Biochemist: The surface this nanobody covers lies on a type II toxin-antitoxin system RelE/ParE family toxin from Pseudomonadota.

The target is: MTDANPYKLRIPDELASFIRKLHPRIKKHVRYAFETILEDPYSGKALKDELEGLRTFRIKRYRVIYRINKKCSELEIVALGPRKNIYEDTFRIISK

The starting nanobody, numbered sequentially rather than by an antibody scheme, is: QVQLQESGGGLVQPGGSLRLSCAASGRISSLSALGWFRQAPGKGREFVASIVWRVDLTDYTDSVKGRFTISRDNAKNTMYLQMNNLKPEDTATYYCARLREFPEGATEDDVDHWGQGTQVTVSS

Co-folded model of the target and the binder:
Amino acid sequence: MTDANPYKLRIPDELASFIRKLHPRIKKHVRYAFETILEDPYSGKALKDELEGLRTFRIKRYRVIYRINKKCSELEIVALGPRKNIYEDTFRIISK
Amino acid sequence: QVQLQESGGGLVQPGGSLRLSCAASGRISSLSALGWFRQAPGKGREFVASIVWRVDLTDYTDSVKGRFTISRDNAKNTMYLQMNNLKPEDTATYYCARLREFPEGATEDDVDHWGQGTQVTVSS
Repeated sequence: MTDANPYKLRIPDELASFIRKLHPRIKKHVRYAFETILEDPYSGKALKDELEGLRTFRIKRYRVIYRINKKCSELEIVALGPRKNIYEDTFRIISK
Repeated sequence: QVQLQESGGGLVQPGGSLRLSCAASGRISSLSALGWFRQAPGKGREFVASIVWRVDLTDYTDSVKGRFTISRDNAKNTMYLQMNNLKPEDTATYYCARLREFPEGATEDDVDHWGQGTQVTVSS
């Protein structure tokens, strides 16, 4: 069951710009992923080790990496991209 | 809770057609991904096709592309698998399934609810 206070997405400006430039088919996949994790923040899988505290939602070949901020009722979108390099890219982002 | 009930299986000749139905009941979100898996004797359940209700997101395993079509009637809360040009290798128990995510190449581990299965036999 979702929280009585529904979650909102928080998307960094650079990532929002990246999403706007994606092929329409891929944007549809991304939109579906965002709607799904908003409805159920735990639908993605929890990540481990150096990425502990983050979750990944799988849609086709892509991954949406996010963090649940229960206190603020926000889902922070950390990274988005193809499965191949997404976890390395995420680690670089959170290490800065 | 979610319950899934398959129907429409049977015996057909090679080249024939069948339409499978999956009646869903209980709490199923419009964002749910539903799909079909199949299991031949002595093998694991393998992914066949999947669909999301609200958007044009479908996926098919390679061996059924062009022959099978997945669809959904939201008014009846029912998912369908139209199977054309059936081959002996399509012989299996077919299972309706609910998925939490929508990965390419879904597996059994991606399923959180299963139906009971319906038998499809394509005689050689």

What is that surface like?

Structural biologist: CDR1 and CDR2 lie against a target helix bearing Tyr32, Glu35 and Glu39. CDR3 runs along a strand and loops with the target's basic Lys45, Arg58, Lys60 and Arg61. All the structures and outcomes here are computed, not measured.

Biochemist: What does the nanobody mutation L31N do, in CDR1?

Structural biologist: Leu31 packs against the target's Tyr32, Glu35 and Glu39, with a backbone hydrogen bond to Tyr32. The mutation is predicted to be harmless, without any gain, so the parent, our best design so far, stays. Asparagine keeps the backbone bond and hydrogen-bonds to Glu39, perhaps offsetting the lost packing.

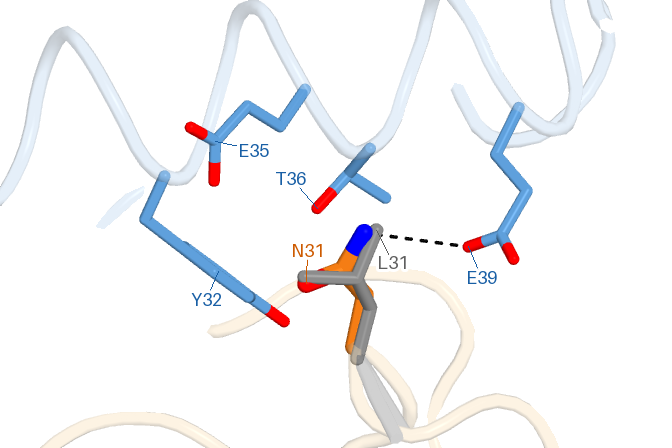
L31N beside the target's Tyr32, Glu35 and Glu39, with the old side chain gray, the new one orange and target residues blue. Dashes in these pictures mark polar contacts in a single prediction; the text follows the consensus of the predictions, so the two can differ.

Biochemist: And D59Q, in CDR2?

Structural biologist: Asp59 forms a salt bridge with the target's Lys60. The mutant is a better predicted binder and becomes the parent. Glutamine simply rests against Lys60, while the nanobody's Leu57 loses contact with the target's Tyr32. That salt bridge seems dispensable, but the contacts don't explain the gain.

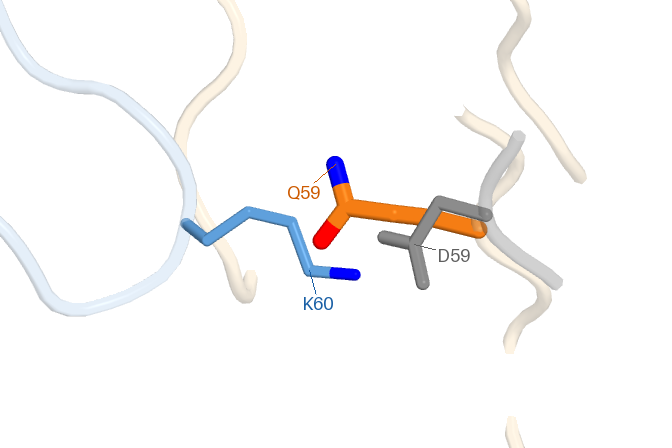
D59Q beside the target's Lys60.

Biochemist: What about E104N, in CDR3?

Structural biologist: Glu104 makes a backbone-to-backbone hydrogen bond with the target's Lys60, packs against Lys60 and Arg61, and forms a salt bridge with Arg61. This mutation is predicted to be very harmful. No reliable binding mode emerges, possibly because asparagine has neither the charge nor the reach to pair with Arg61.

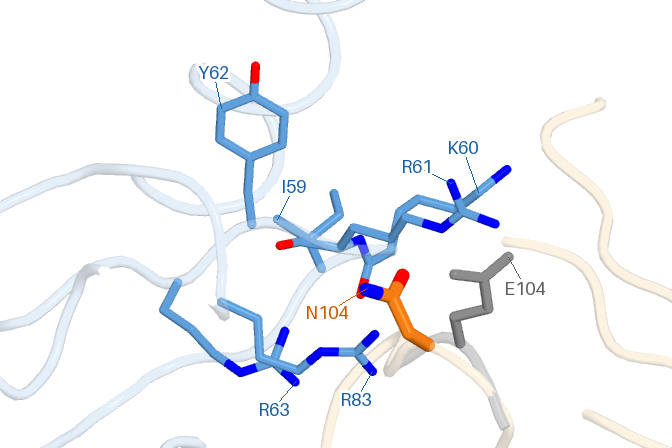
E104N overlaid on the parent's pose, near the target's Lys60, Arg61 and Arg83.

Biochemist: How does V52H fare, in CDR2?

Structural biologist: Valine sits against the target's Tyr32. With histidine, the nanobody is a much poorer predicted binder. Its placement is uncertain, but a bigger, more polar ring may not fit where a small hydrophobic group meets the tyrosine.

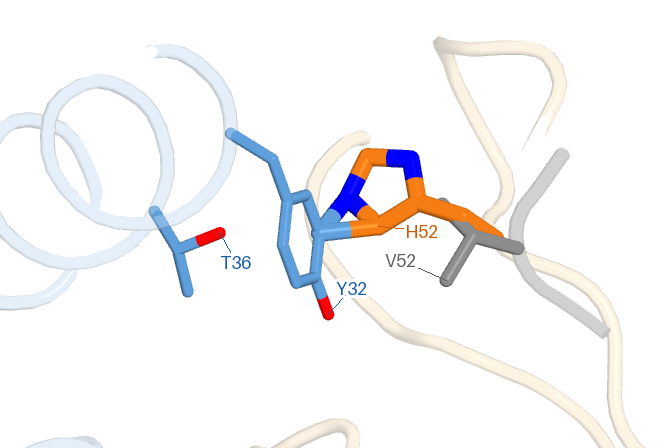
V52H near the target's Tyr32 and Thr36.

Biochemist: What happens with E104Q?

Structural biologist: This replaces the glutamate that lies along the target's Lys60 and pairs with Arg61. It is predicted to be very harmful, leaving no dependable model of the complex. Glutamine is nearly the same size and shape, which points to the missing charge as the cause.

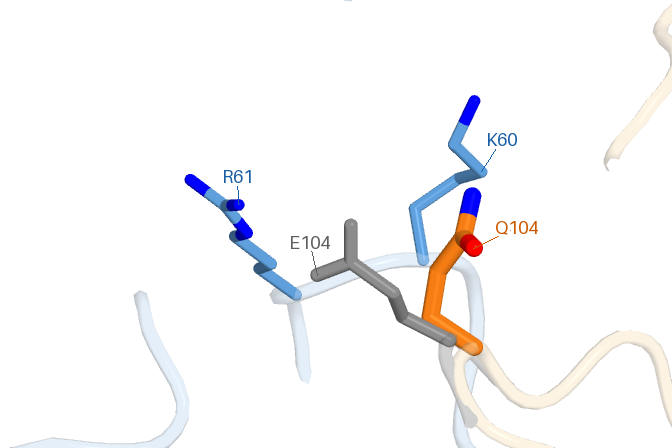
E104Q overlaid on the parent's pose, beside the target's Lys60 and Arg61.

Biochemist: And L31I?

Structural biologist: Leucine lies against the target's Tyr32, Glu35 and Glu39. Its isomer gives a poorer predicted binder. Isoleucine keeps those contacts, and the nanobody's Leu57 reaches the target's Ile59, but Glu104 in CDR3 loses its backbone bond to the target's Lys60. Branching nearer the backbone may shift how the nanobody sits.

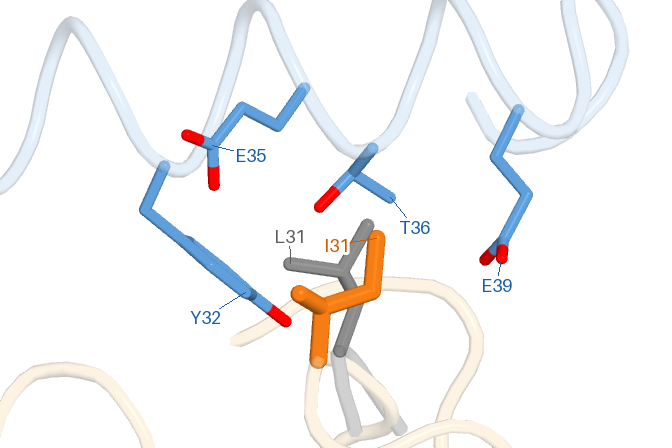
L31I beside the target's Tyr32, Glu35 and Glu39.

Biochemist: What does F102L do, in CDR3?

Structural biologist: Phe102 packs against the target's Lys60, and its backbone hydrogen-bonds to those of Arg58 and Lys60. The mutant is a far poorer predicted binder and cannot be placed with confidence. Leucine is hydrophobic too, so the ring's size and flat shape probably matter, perhaps by holding the backbones in register.

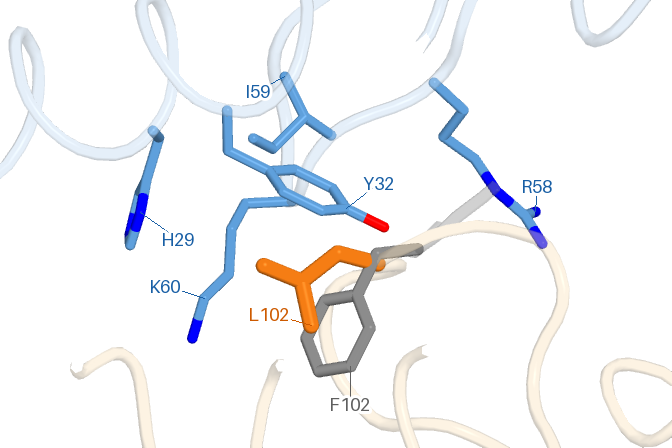
F102L near the target's Tyr32, Arg58, Ile59 and Lys60.

Biochemist: What about S29T, in CDR1?

Structural biologist: Ser29 hydrogen-bonds to the target's Glu39. Threonine is predicted to be harmless but no improvement, so the parent keeps serine. The new side chain only grazes Glu39, while the nanobody's Val55 gains contact with the target's Tyr32. That hydrogen bond seems to contribute little.

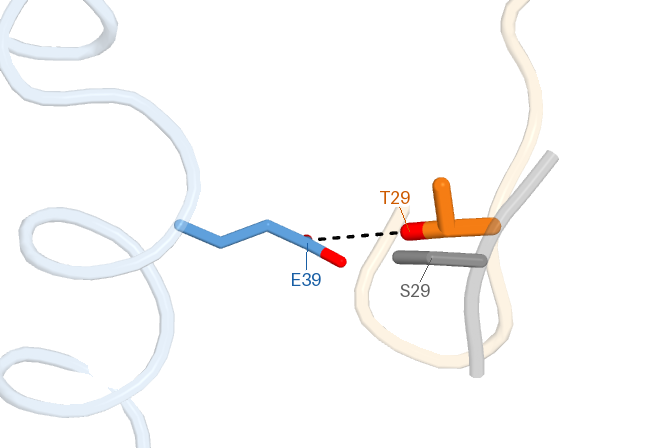
S29T beside the target's Glu39.

Biochemist: And A33P, in the same loop?

Structural biologist: Ala33 just brushes the target's Tyr32. The mutation is predicted to be helpful and is carried into the parent. Proline makes equally little contact, but the nanobody's Leu57 returns to Tyr32, while its Gln59 leaves the target's Lys60. The benefit may be indirect, with proline restricting the shape of CDR1.

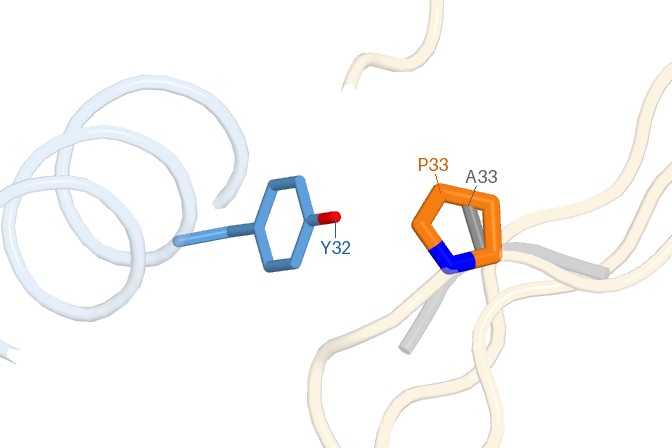
A33P near the target's Tyr32.

Biochemist: How does E104Y fare?

Structural biologist: Again, the glutamate contacts the target's Lys60 and Arg61. This mutant is a poorer predicted binder, though the drop is smaller than with the amides. Tyrosine keeps the backbone bond and the packing but cannot form the salt bridge. Elsewhere, the nanobody's Asp110 gains a bridge to the target's Lys45, and its Arg100 loses one to the target's Asp40. The ring's broad surface may partly compensate for the missing charge.

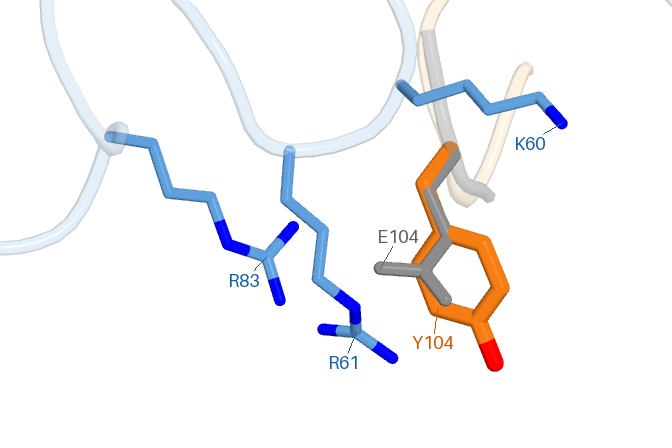
E104Y near the target's Lys60, Arg61 and Arg83.

Biochemist: What happens with F102E?

Structural biologist: In this parent, Phe102 packs against the target's Ile59 and Lys60 and keeps its backbone pairing. Glutamate is predicted to be very harmful. No trustworthy arrangement appears, despite the basic residues nearby. As with leucine, losing the ring is a likely cause, and a charge beside Ile59 may add to the cost.

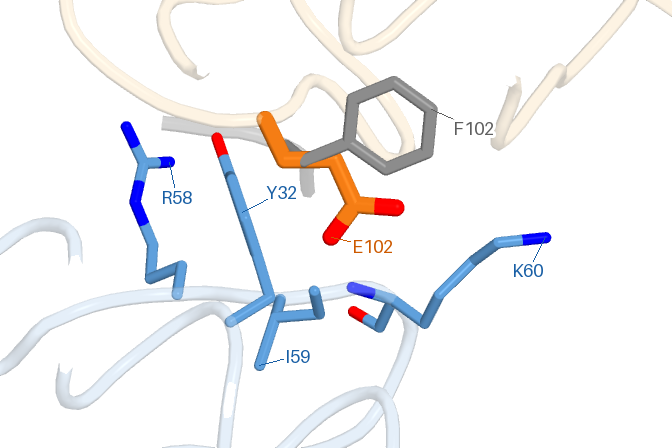
F102E overlaid on the parent's pose, near the target's Tyr32, Arg58, Ile59 and Lys60.

Biochemist: And V55Y, in CDR2?

Structural biologist: Val55 touches only the target's Tyr32. The mutant is a better predicted binder and takes over as the parent. Tyrosine lies across the target's Lys28, Arg31, Tyr32 and Glu35, hydrogen-bonding to Glu35 and, through a backbone bond, to Lys28. The nanobody's Leu57, Gln59 and Phe102 also gain contact with the target's Lys28, Lys60 and Tyr32, respectively. A ring with a polar tip probably suits this helix because it can both cover long side chains and bond to their ends.

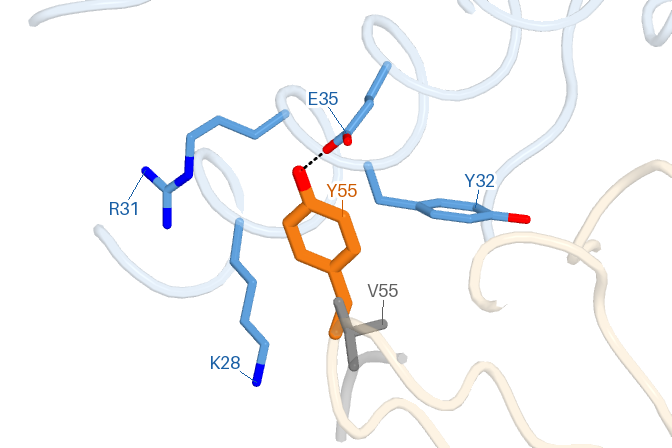
V55Y beside the target's Lys28, Arg31, Tyr32 and Glu35.

Biochemist: What does D110Q do, in CDR3?

Structural biologist: Asp110 forms a salt bridge with the target's Arg58. The mutation is predicted to be very harmful. Glutamine hardly reaches Arg58, and the nanobody's Arg100 and Glu101 lose their bridges to the target's Asp40 and Lys45. Its Thr58 gains a backbone bond to the target's Lys60, apparently too little to compensate. The aspartate may support a whole network of charge pairs.

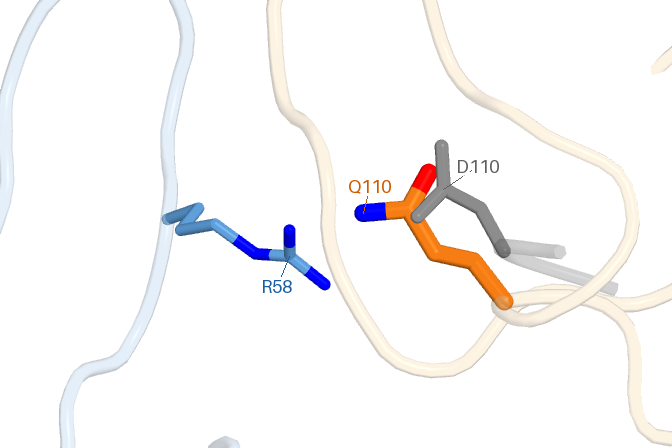
D110Q beside the target's Arg58.

Biochemist: What about L57N, in CDR2?

Structural biologist: Leu57 nestles against the target's Lys28, His29 and Tyr32. Asparagine makes a much poorer predicted binder. Its position on the target is unresolved, but a small polar amide is probably a weak substitute for hydrophobic packing against those rings.

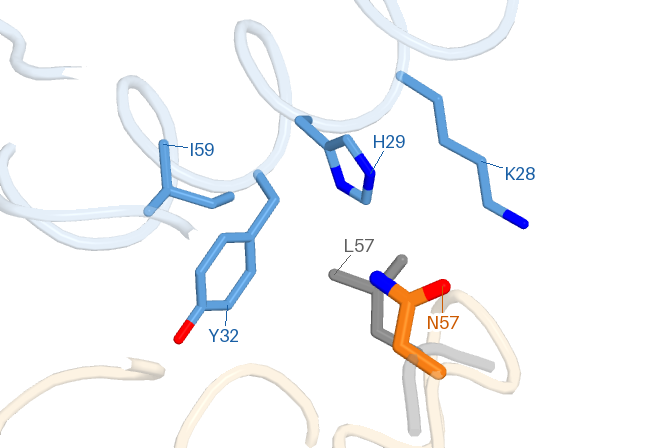
L57N near the target's Lys28, His29 and Tyr32.

Biochemist: How does E101R fare, in CDR3?

Structural biologist: Glu101 forms salt bridges with the target's Lys45 and Arg58, packs against Phe57 and Arg58, and hydrogen-bonds to the Arg58 backbone. Reversing its charge is predicted to be very harmful. No convincing complex results, presumably because arginine is repelled by both former charge partners.

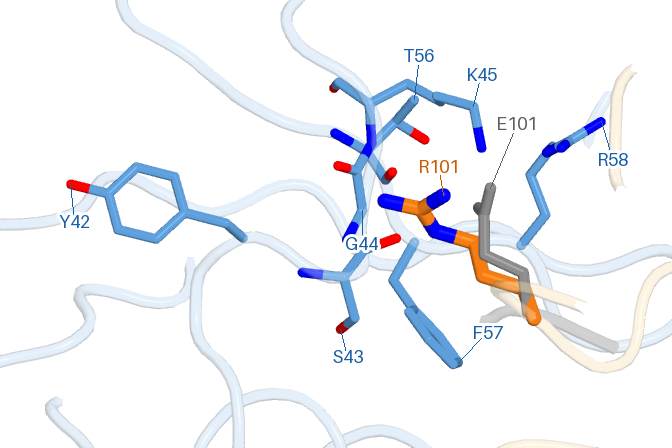
E101R overlaid on the parent's pose, near the target's Lys45, Phe57 and Arg58.

Biochemist: And L31N in the current parent?

Structural biologist: Leu31 still packs against the target's Tyr32, Glu35 and Glu39, now without the backbone bond. This time the mutant is a poorer predicted binder. Asparagine touches Tyr32, restores that bond and hydrogen-bonds to Glu39, but gives up the packing on both glutamates. A similar trade was neutral earlier, so its cost seems to depend on the other mutations, though the contacts don't show how.

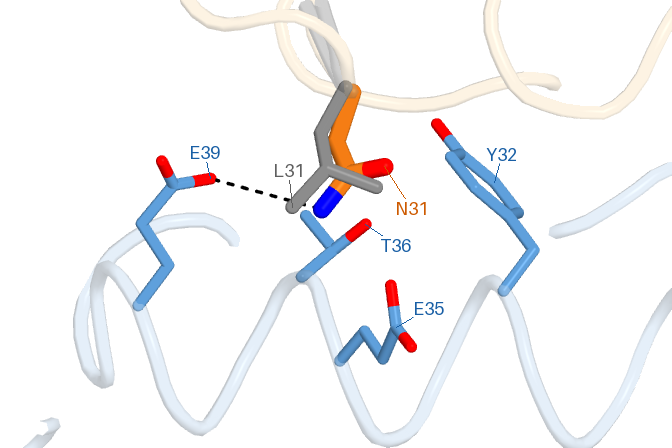
L31N beside the target's Tyr32, Glu35 and Glu39.

Biochemist: Which design is best overall?

Structural biologist: A33P/V55Y/D59Q, a far better predicted binder than the starting nanobody, with a confidently modelled interface.

Its sequence is: QVQLQESGGGLVQPGGSLRLSCAASGRISSLSPLGWFRQAPGKGREFVASIVWRYDLTQYTDSVKGRFTISRDNAKNTMYLQMNNLKPEDTATYYCARLREFPEGATEDDVDHWGQGTQVTVSS

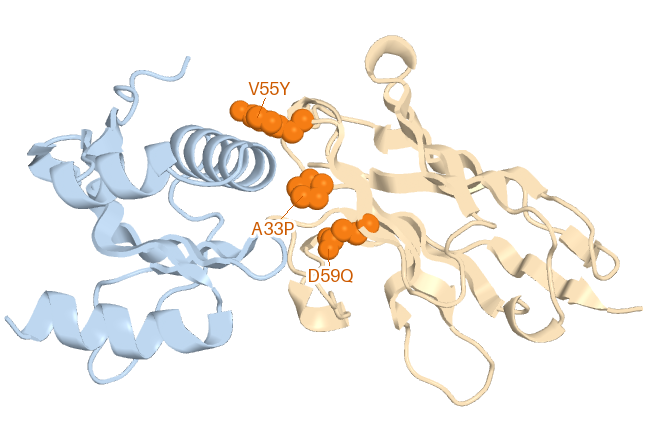
The whole complex, with the target pale blue, the nanobody pale orange and the A33P/V55Y/D59Q side chains as orange spheres.

Biochemist: So what does this target want from a binder?

Structural biologist: Against the helix around the target's Tyr32, the predictions favor hydrophobic and aromatic packing from the nanobody's Val52, Tyr55, Leu57 and Leu31, with Pro33 close by. Against the basic patch, they favor the nanobody's acidic Glu101, Glu104 and Asp110, facing the target's Lys45, Arg58 and Arg61. An aromatic Phe102 spans both regions, its backbone paired with the target's.

They disfavor neutralizing or reversing those CDR3 charges, removing the Phe102 ring, or putting polar side chains at nanobody positions 52 and 57. Not every polar contact deserves protection, though: threonine is tolerated at nanobody position 29, and at position 59 the predictions prefer neutral glutamine to a salt-bridging aspartate.